# Fitting a nanobody to an alanine-rich helical surface

How does a binder grip a surface whose side chains offer so little to hold? The site on this target, a bacterial Dabb family protein, is largely helical and rich in alanine, with larger nonpolar and charged residues scattered among the methyl groups. A partner must fit closely without leaving buried polar groups unpaired.

Target sequence: MFVHIFAFKWNDGATAAHIAAAKAAVVAFKDTCPGLVDVFIGENVSANSPGYTTSAAMLFTDRAAYDAYVVHPDHQALLGWLVPLIDPLEIDFEA

Starting nanobody: QVKLEESGGGLVQAGRSLRLSCAASEHTFSSYAMGWFRQAPGKERESVAVISRSGSGTSYADSVKGRFTISRDNAKKTLYLQMNSLKPEDTAVYYCAAFEAFKPEPASWGQGTQVTVSS

This is the structural model for those sequences.
Amino acid sequence: MFVHIFAFKWNDGATAAHIAAAKAAVVAFKDTCPGLVDVFIGENVSANSPGYTTSAAMLFTDRAAYDAYVVHPDHQALLGWLVPLIDPLEIDFEA
Amino acid sequence: QVKLEESGGGLVQAGRSLRLSCAASEHTFSSYAMGWFRQAPGKERESVAVISRSGSGTSYADSVKGRFTISRDNAKKTLYLQMNSLKPEDTAVYYCAAFEAFKPEPASWGQGTQVTVSS
């Protein structure tokens, strides 16, 4: 299993609609990405990661499924608007 | 353009339940991810819950987890929000919104329905 974890700091230009759109996009990959076993996205409640208010975990069957997600046209479309609005942190590992 | 209309709001005692509905006007309802938002007086609009096109993926605001359930019926072109164990803090105008796939802004918003929770 390949585990893709990320969290976002949201820049001043981000609205509640942007945050909801990112959550909606991330959960939508369950419908479109082969090998995505499960996905979780929500509010980060940790006291030890200040500013990273949105956090997620995506569980892929293997590294190849993750690699296909990285280049997926829908993922590229999401990144086109999301990246300017965030400072991301990513944690990836094979389990 | 999809038209959305919320219903089911009202005045309710704390601890009770309400079910909100959002009816869509278009056959393309099943192509949209959907969300519920709320806005309390003097506060900014906030996301409550989102649901994928098929209903297979959901995400909730921390303040409503375990109490609220988002669901959809694509055949009826209807989005739902079941609100259990209501608190005075849940008092707000509730809006539904439709998201085109992977776009940053909702394609449309409903007009809103008032939910008032008395203690």

All structures and outcomes here were predicted by computation, not measured. Residues are numbered sequentially along each chain, not by an antibody convention. Each design was made from the best one so far, called the parent sequence.

## 1. R53F

Arg53, in the binder's CDR2 loop, only grazed the target's Asp31 and Thr32. The R53F variant looked like a better binder than the parent sequence in the prediction, and was carried forward. Phe53 lay against target Ala28, Asp31 and Thr32, and its backbone hydrogen-bonded to Asp31. A flat ring probably covered this stretch of helix better than a flexible, charged chain.

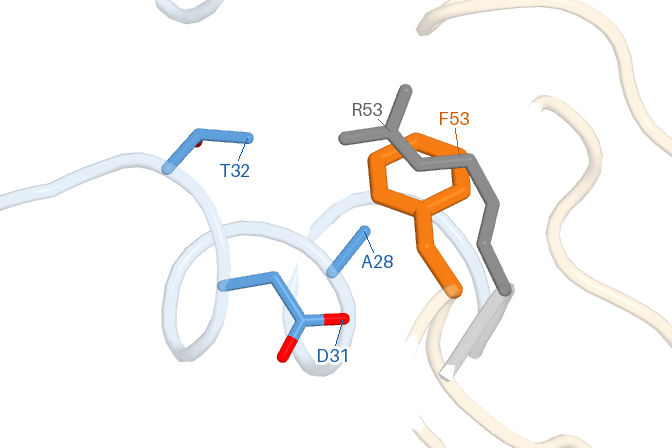
R53F, with the old side chain in gray, the new one in orange, and target Ala28, Asp31 and Thr32 in blue. Only one of the repeated predictions is pictured each time, with dashes for its possible hydrogen bonds; the text counts only contacts that most of the models share.

## 2. G55R

Gly55 of the binder's CDR2 lightly touched target Asp31. For the binder carrying G55R, predicted association was strongly disfavored relative to the parent sequence. Arg55 found no steady partner, and binder Phe53 lost contact with target Thr32. Glycine allows backbone angles that other residues resist, so replacing it may have distorted the loop.

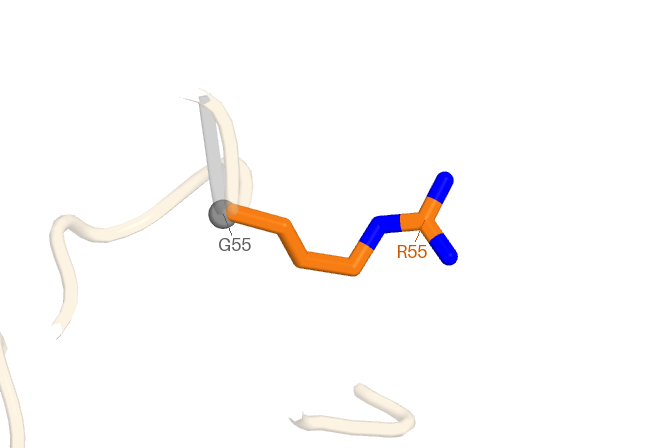
G55R, with no target residue near enough to be drawn.

## 3. F99I

Phe99, in the binder's CDR3, covered target Ala20, Ala21 and Ala24. Applied to the parent sequence, F99I was predicted to disfavor binding. Ile99 retained only Ala24, and binder Phe53 lost target Thr32. Isoleucine is also hydrophobic, but it apparently lacked the breadth to span this alanine patch.

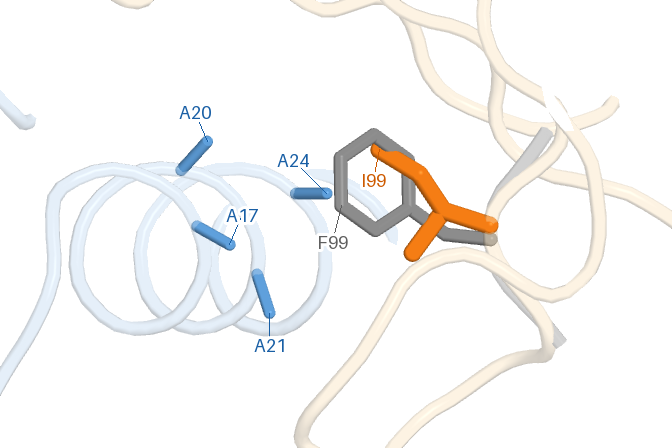
F99I beside target Ala17, Ala20, Ala21 and Ala24.

## 4. K103E+P104A

In the binder's CDR3, Lys103 brushed target Ala21 and Trp81, while Pro104 rested against that tryptophan. Carrying K103E+P104A, the binder was expected to attach far less firmly. It could not be placed reliably on the target, so its contacts were unknown. Losing proline's rigidity and its fit against an aromatic ring could have mattered, as could the charge reversal; this design did not separate them.

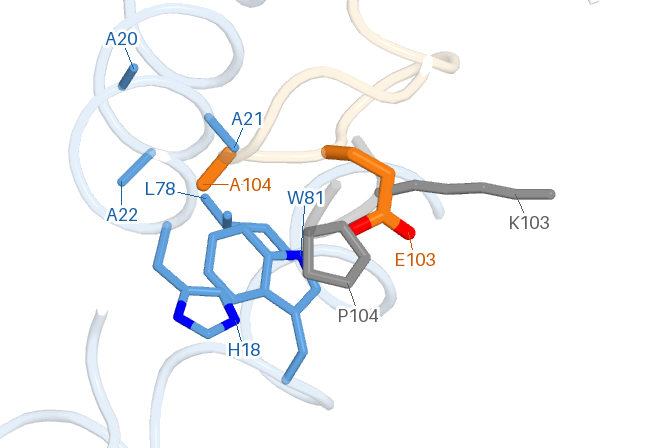
K103E+P104A laid onto the parent's pose, with target His18, Ala20, Ala21, Ala22, Leu78 and Trp81.

## 5. F102H

The binder's Phe102, in CDR3, contacted target Ala25, Ala28, Phe29 and Asp74, and its backbone hydrogen-bonded to Trp81. With F102H in place, the binder roughly matched the parent sequence in predicted binding, and the substitution was not kept. His102 gave up those contacts and leaned on target Ala77 instead. Losing so much at no evident cost suggested that the phenylalanine contributed less than its contacts implied.

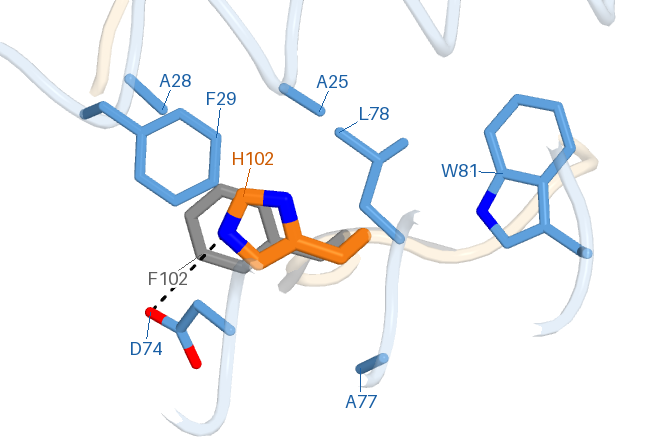
F102H among target Ala25, Ala28, Phe29, Asp74, Ala77, Leu78 and Trp81.

## 6. E105Y

Glu105 of the binder's CDR3 made only glancing contact with target Ala17 and His18. The modelled E105Y variant looked like neither a better nor a worse binder than the parent sequence, which was retained. Tyr105 merely skimmed target Ala21. This position probably lay too far toward the interface's edge for a ring to bury useful surface.

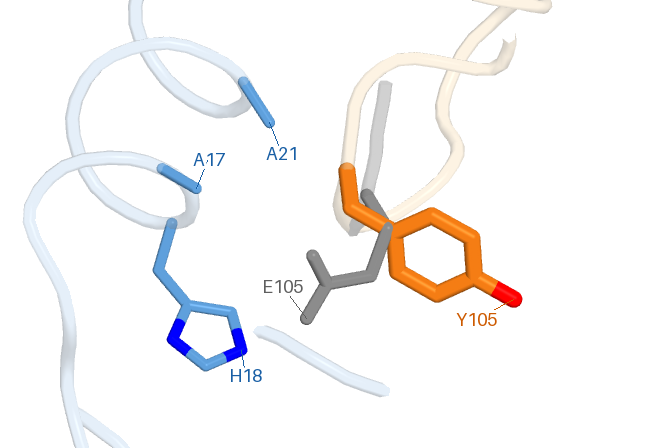
E105Y near target Ala17, His18 and Ala21.

## 7. F102S

Binder Phe102 still lay against target Ala25, Ala28, Phe29 and Asp74, with its backbone bonded to Trp81. For the binder carrying F102S, computed association was favored, and this design became the parent sequence. Ser102 only brushed target Ala77 and Trp81, so the contacts did not explain the gain. One possibility, consistent with histidine's neutral result, is that a small residue let the loop settle more comfortably than either ring did.

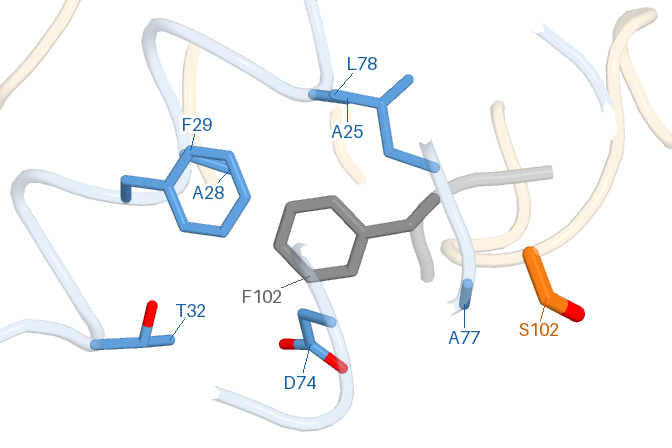
F102S with target Ala25, Ala28, Phe29, Thr32, Asp74, Ala77 and Leu78.

## 8. F99V

In the new parent sequence, binder Phe99 spanned target Ala20, Ala21 and Ala24 as before. Applied here, F99V strongly disfavored predicted binding. Val99 reached Ala21 and Ala24 but not Ala20, which picked up a contact from binder Ser47. Together with F99I, this suggested that smaller, branched side chains were poor replacements for a broad ring over these methyl groups.

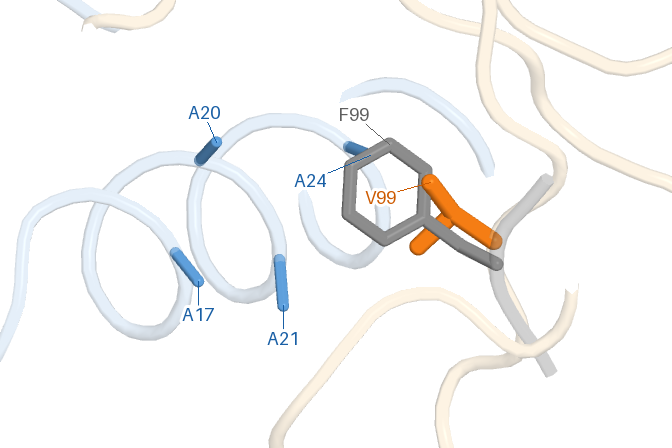
F99V facing target Ala17, Ala20, Ala21 and Ala24.

## 9. F53S+S54P

In the binder's CDR2, Phe53 covered target Ala28, Asp31 and Thr32, while Ser54 hydrogen-bonded to that aspartate through both backbone and side chain. Carrying F53S+S54P, the binder was predicted to attach much less firmly. Ser53 had no stable contact, and Pro54 touched target Asp31 without bonding to it. Proline has neither a backbone NH nor a hydroxyl to offer a carboxylate. Either that loss or the missing ring could have been responsible, and contacts gained elsewhere apparently did not compensate.

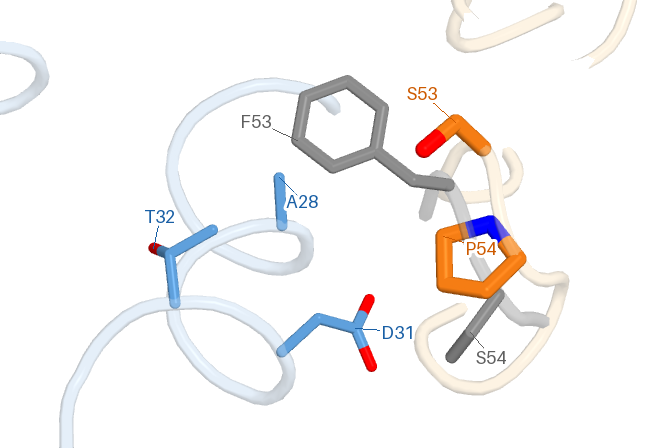
F53S+S54P beside target Ala28, Asp31 and Thr32.

## 10. G57V

Gly57 of the binder's CDR2 sat just within reach of target Val27 and Lys30. With G57V in place, the binder underperformed the parent sequence in the prediction. Yet Val57 fitted against target Val27, Lys30 and Val39, and binder Val50 and Ser102 also gained contacts. These gains did not account for the result; valine's branching close to the backbone may have strained the loop.

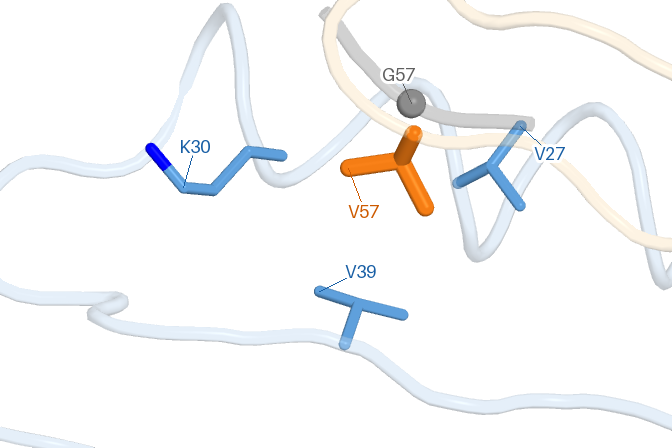
G57V with target Val27, Lys30 and Val39.

## 11. I51W+S59G

Binder Ile51 scarcely met target Val27, while binder Ser59, also in CDR2, hydrogen-bonded to the backbone of target Ile41. The I51W+S59G variant looked like a far worse binder than the parent sequence when modelled. No trustworthy bound arrangement emerged. A bulky tryptophan might have disturbed the nanobody's own packing, and glycine removed a hydrogen-bonding hydroxyl, but neither was tested alone.

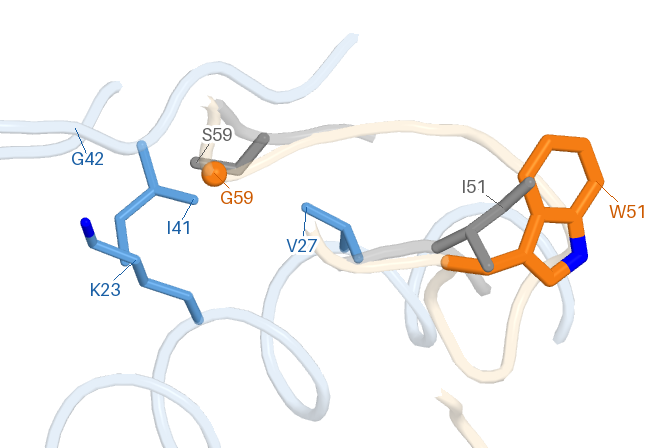
I51W+S59G superimposed on the parent's pose, with target Lys23, Val27, Ile41 and Gly42.

## 12. S52F+G57Y

Ser52 of the binder's CDR2 nestled against target Val27 and Ala28 and hydrogen-bonded to Asp31; binder Gly57 grazed target Val27 and Lys30. For the binder carrying S52F+G57Y, predicted association was heavily disfavored. The complex was too uncertain for contacts to be read. The added rings may have crowded a closely fitting loop, and phenylalanine could not supply serine's side-chain hydrogen bond, although each substitution's share remained unknown.

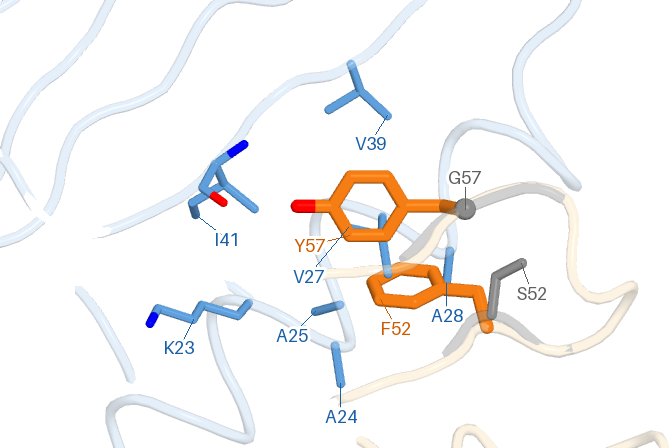
S52F+G57Y laid onto the parent's pose, with target Lys23, Ala24, Ala25, Val27, Ala28, Val39 and Ile41.

## 13. K103T

The binder's Lys103 had only marginal contact with target Ala21 and Trp81. Applied to the parent sequence, K103T was computed to be about neutral for binding and was not kept. Thr103 hydrogen-bonded to target Trp81 through its backbone. Such a bond needs no particular side chain, and the lysine's charge appeared dispensable.

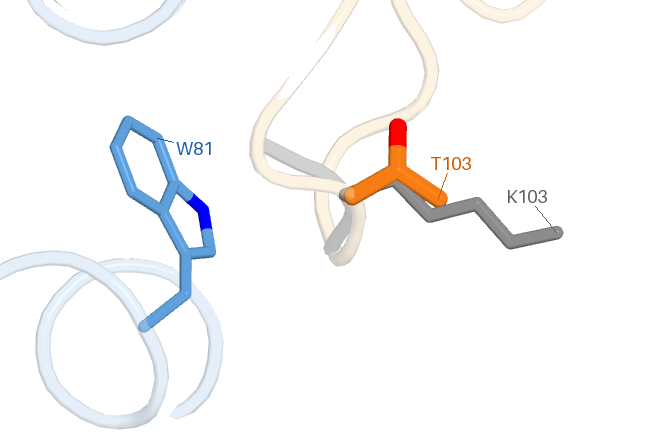
K103T next to target Trp81.

## 14. K103Q

This substitution replaced the same binder lysine, at the fringe of target Ala21 and Trp81, with an uncharged amide. Carrying K103Q, the binder was expected to attach about as firmly as the parent sequence, which stayed in place. Gln103 remained just as peripheral, although binder Ser102 gained contacts with target Asp74 and Ala77. Loss of the positive charge alone therefore seemed an unlikely explanation for design 4, leaving the added negative charge, the missing proline or both.

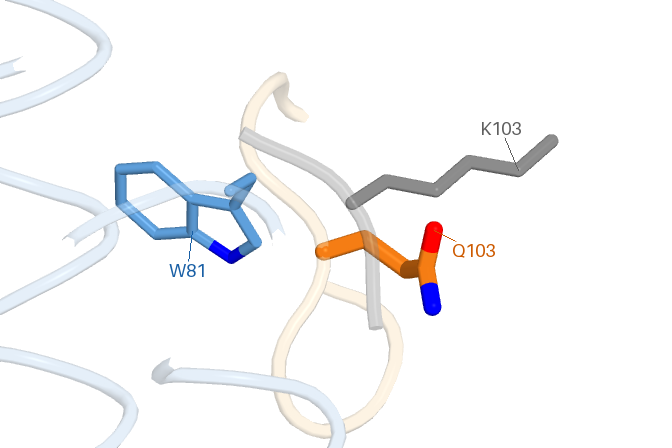
K103Q next to target Trp81.

## 15. A101I+A107V

In the binder's CDR3, Ala101 only just reached target Asp74, and Ala107 had no steady partner. With A101I+A107V in place, the binder outperformed the parent sequence in predicted binding, and both substitutions were carried forward. Ile101 settled against target Ala25, Asp74 and Leu78, with a backbone hydrogen bond to Trp81, while binder Val107 still made no lasting contact. Better filling of a largely nonpolar patch by isoleucine was a plausible reason, but an indirect contribution from valine could not be excluded.

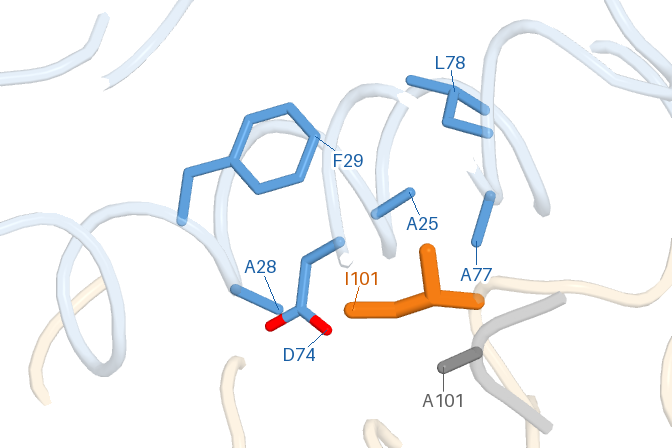
A101I among target Ala25, Ala28, Phe29, Asp74, Ala77 and Leu78.

## 16. G57R

Binder Gly57 still lay at the margin of target Val27 and Lys30. In the prediction, the G57R variant looked no better or worse than the parent sequence, and it was not adopted. Arg57 contacted target Val27, Lys30 and Val39, hydrogen-bonded to the Val37 backbone and formed a salt bridge with Asp38. However, it brought positive charge close to target Lys30, to which binder Ser56 lost its backbone hydrogen bond, and binder Ser52 lost target Ala28. The gains and costs may have cancelled.

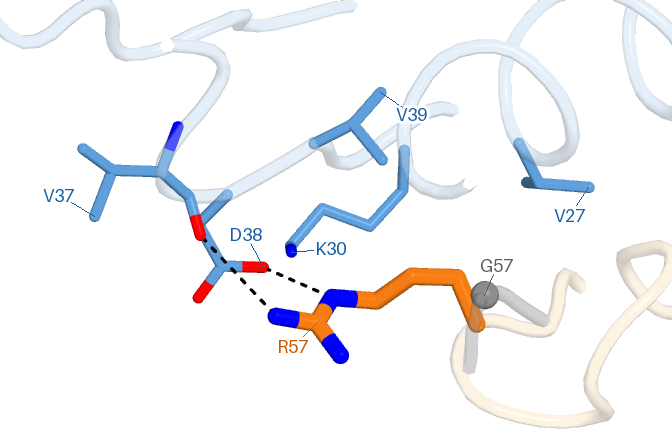
G57R with target Val27, Lys30, Val37, Asp38 and Val39.

## 17. G57N

Here asparagine replaced the binder glycine that skirted target Val27 and Lys30. For the binder carrying G57N, modelled association was on par with the parent sequence, which was retained. Asn57 lay against both residues and hydrogen-bonded to the backbone of target Val39, but binder Ser56 again lost its bond to target Lys30. Like arginine, and unlike valine, asparagine offered polar interactions that perhaps repaid the cost of replacing glycine.

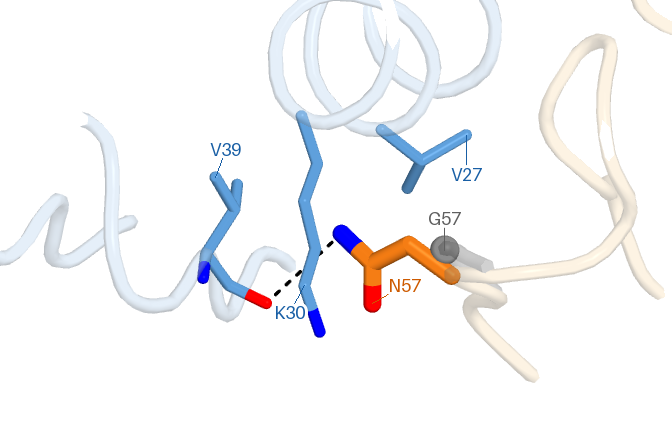
G57N with target Val27, Lys30 and Val39.

## The resulting binder

The best overall was design 15, which carried R53F+A101I+F102S+A107V. It was predicted to bind far better than the starting nanobody, and its interface was modelled with confidence.

Final sequence: QVKLEESGGGLVQAGRSLRLSCAASEHTFSSYAMGWFRQAPGKERESVAVISFSGSGTSYADSVKGRFTISRDNAKKTLYLQMNSLKPEDTAVYYCAAFEISKPEPVSWGQGTQVTVSS

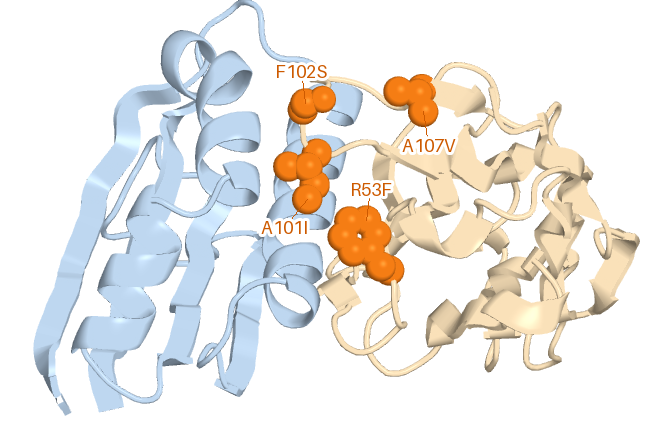
The whole final complex, with the target in pale blue, the binder in pale orange and the side chains that differ from the start as orange spheres.

## What this target wants from a binder

The predictions favored broad rings at selected places along the alanine-rich helix: binder Phe99 over target Ala20, Ala21 and Ala24, and binder Phe53 over target Ala28, Asp31 and Thr32. The best design also kept the binder's small hydrogen-bond donors Ser52, Ser54 and Ser56 around target Asp31, and binder Ser59 at the backbone of target Ile41.

In the binder's CDR3, the favored combination was an aliphatic Ile101 (tested only with Val107), a small Ser102 and the original Pro104. This stretch met target Ala25, Asp74, Leu78 and Trp81, partly through its backbone. Binder positions 103 and 105 tolerated the single substitutions tried, without predicted benefit.

The predictions argued against smaller branched residues at binder position 99, arginine at 55 and valine at 57; nothing tried at those last two positions improved on glycine. They also disfavored the paired substitutions that removed a CDR2 serine or Pro104. Extra contacts alone were a poor guide, since binder position 57 gained them without predicted benefit, while position 102 fared best with a side chain that hardly met the target.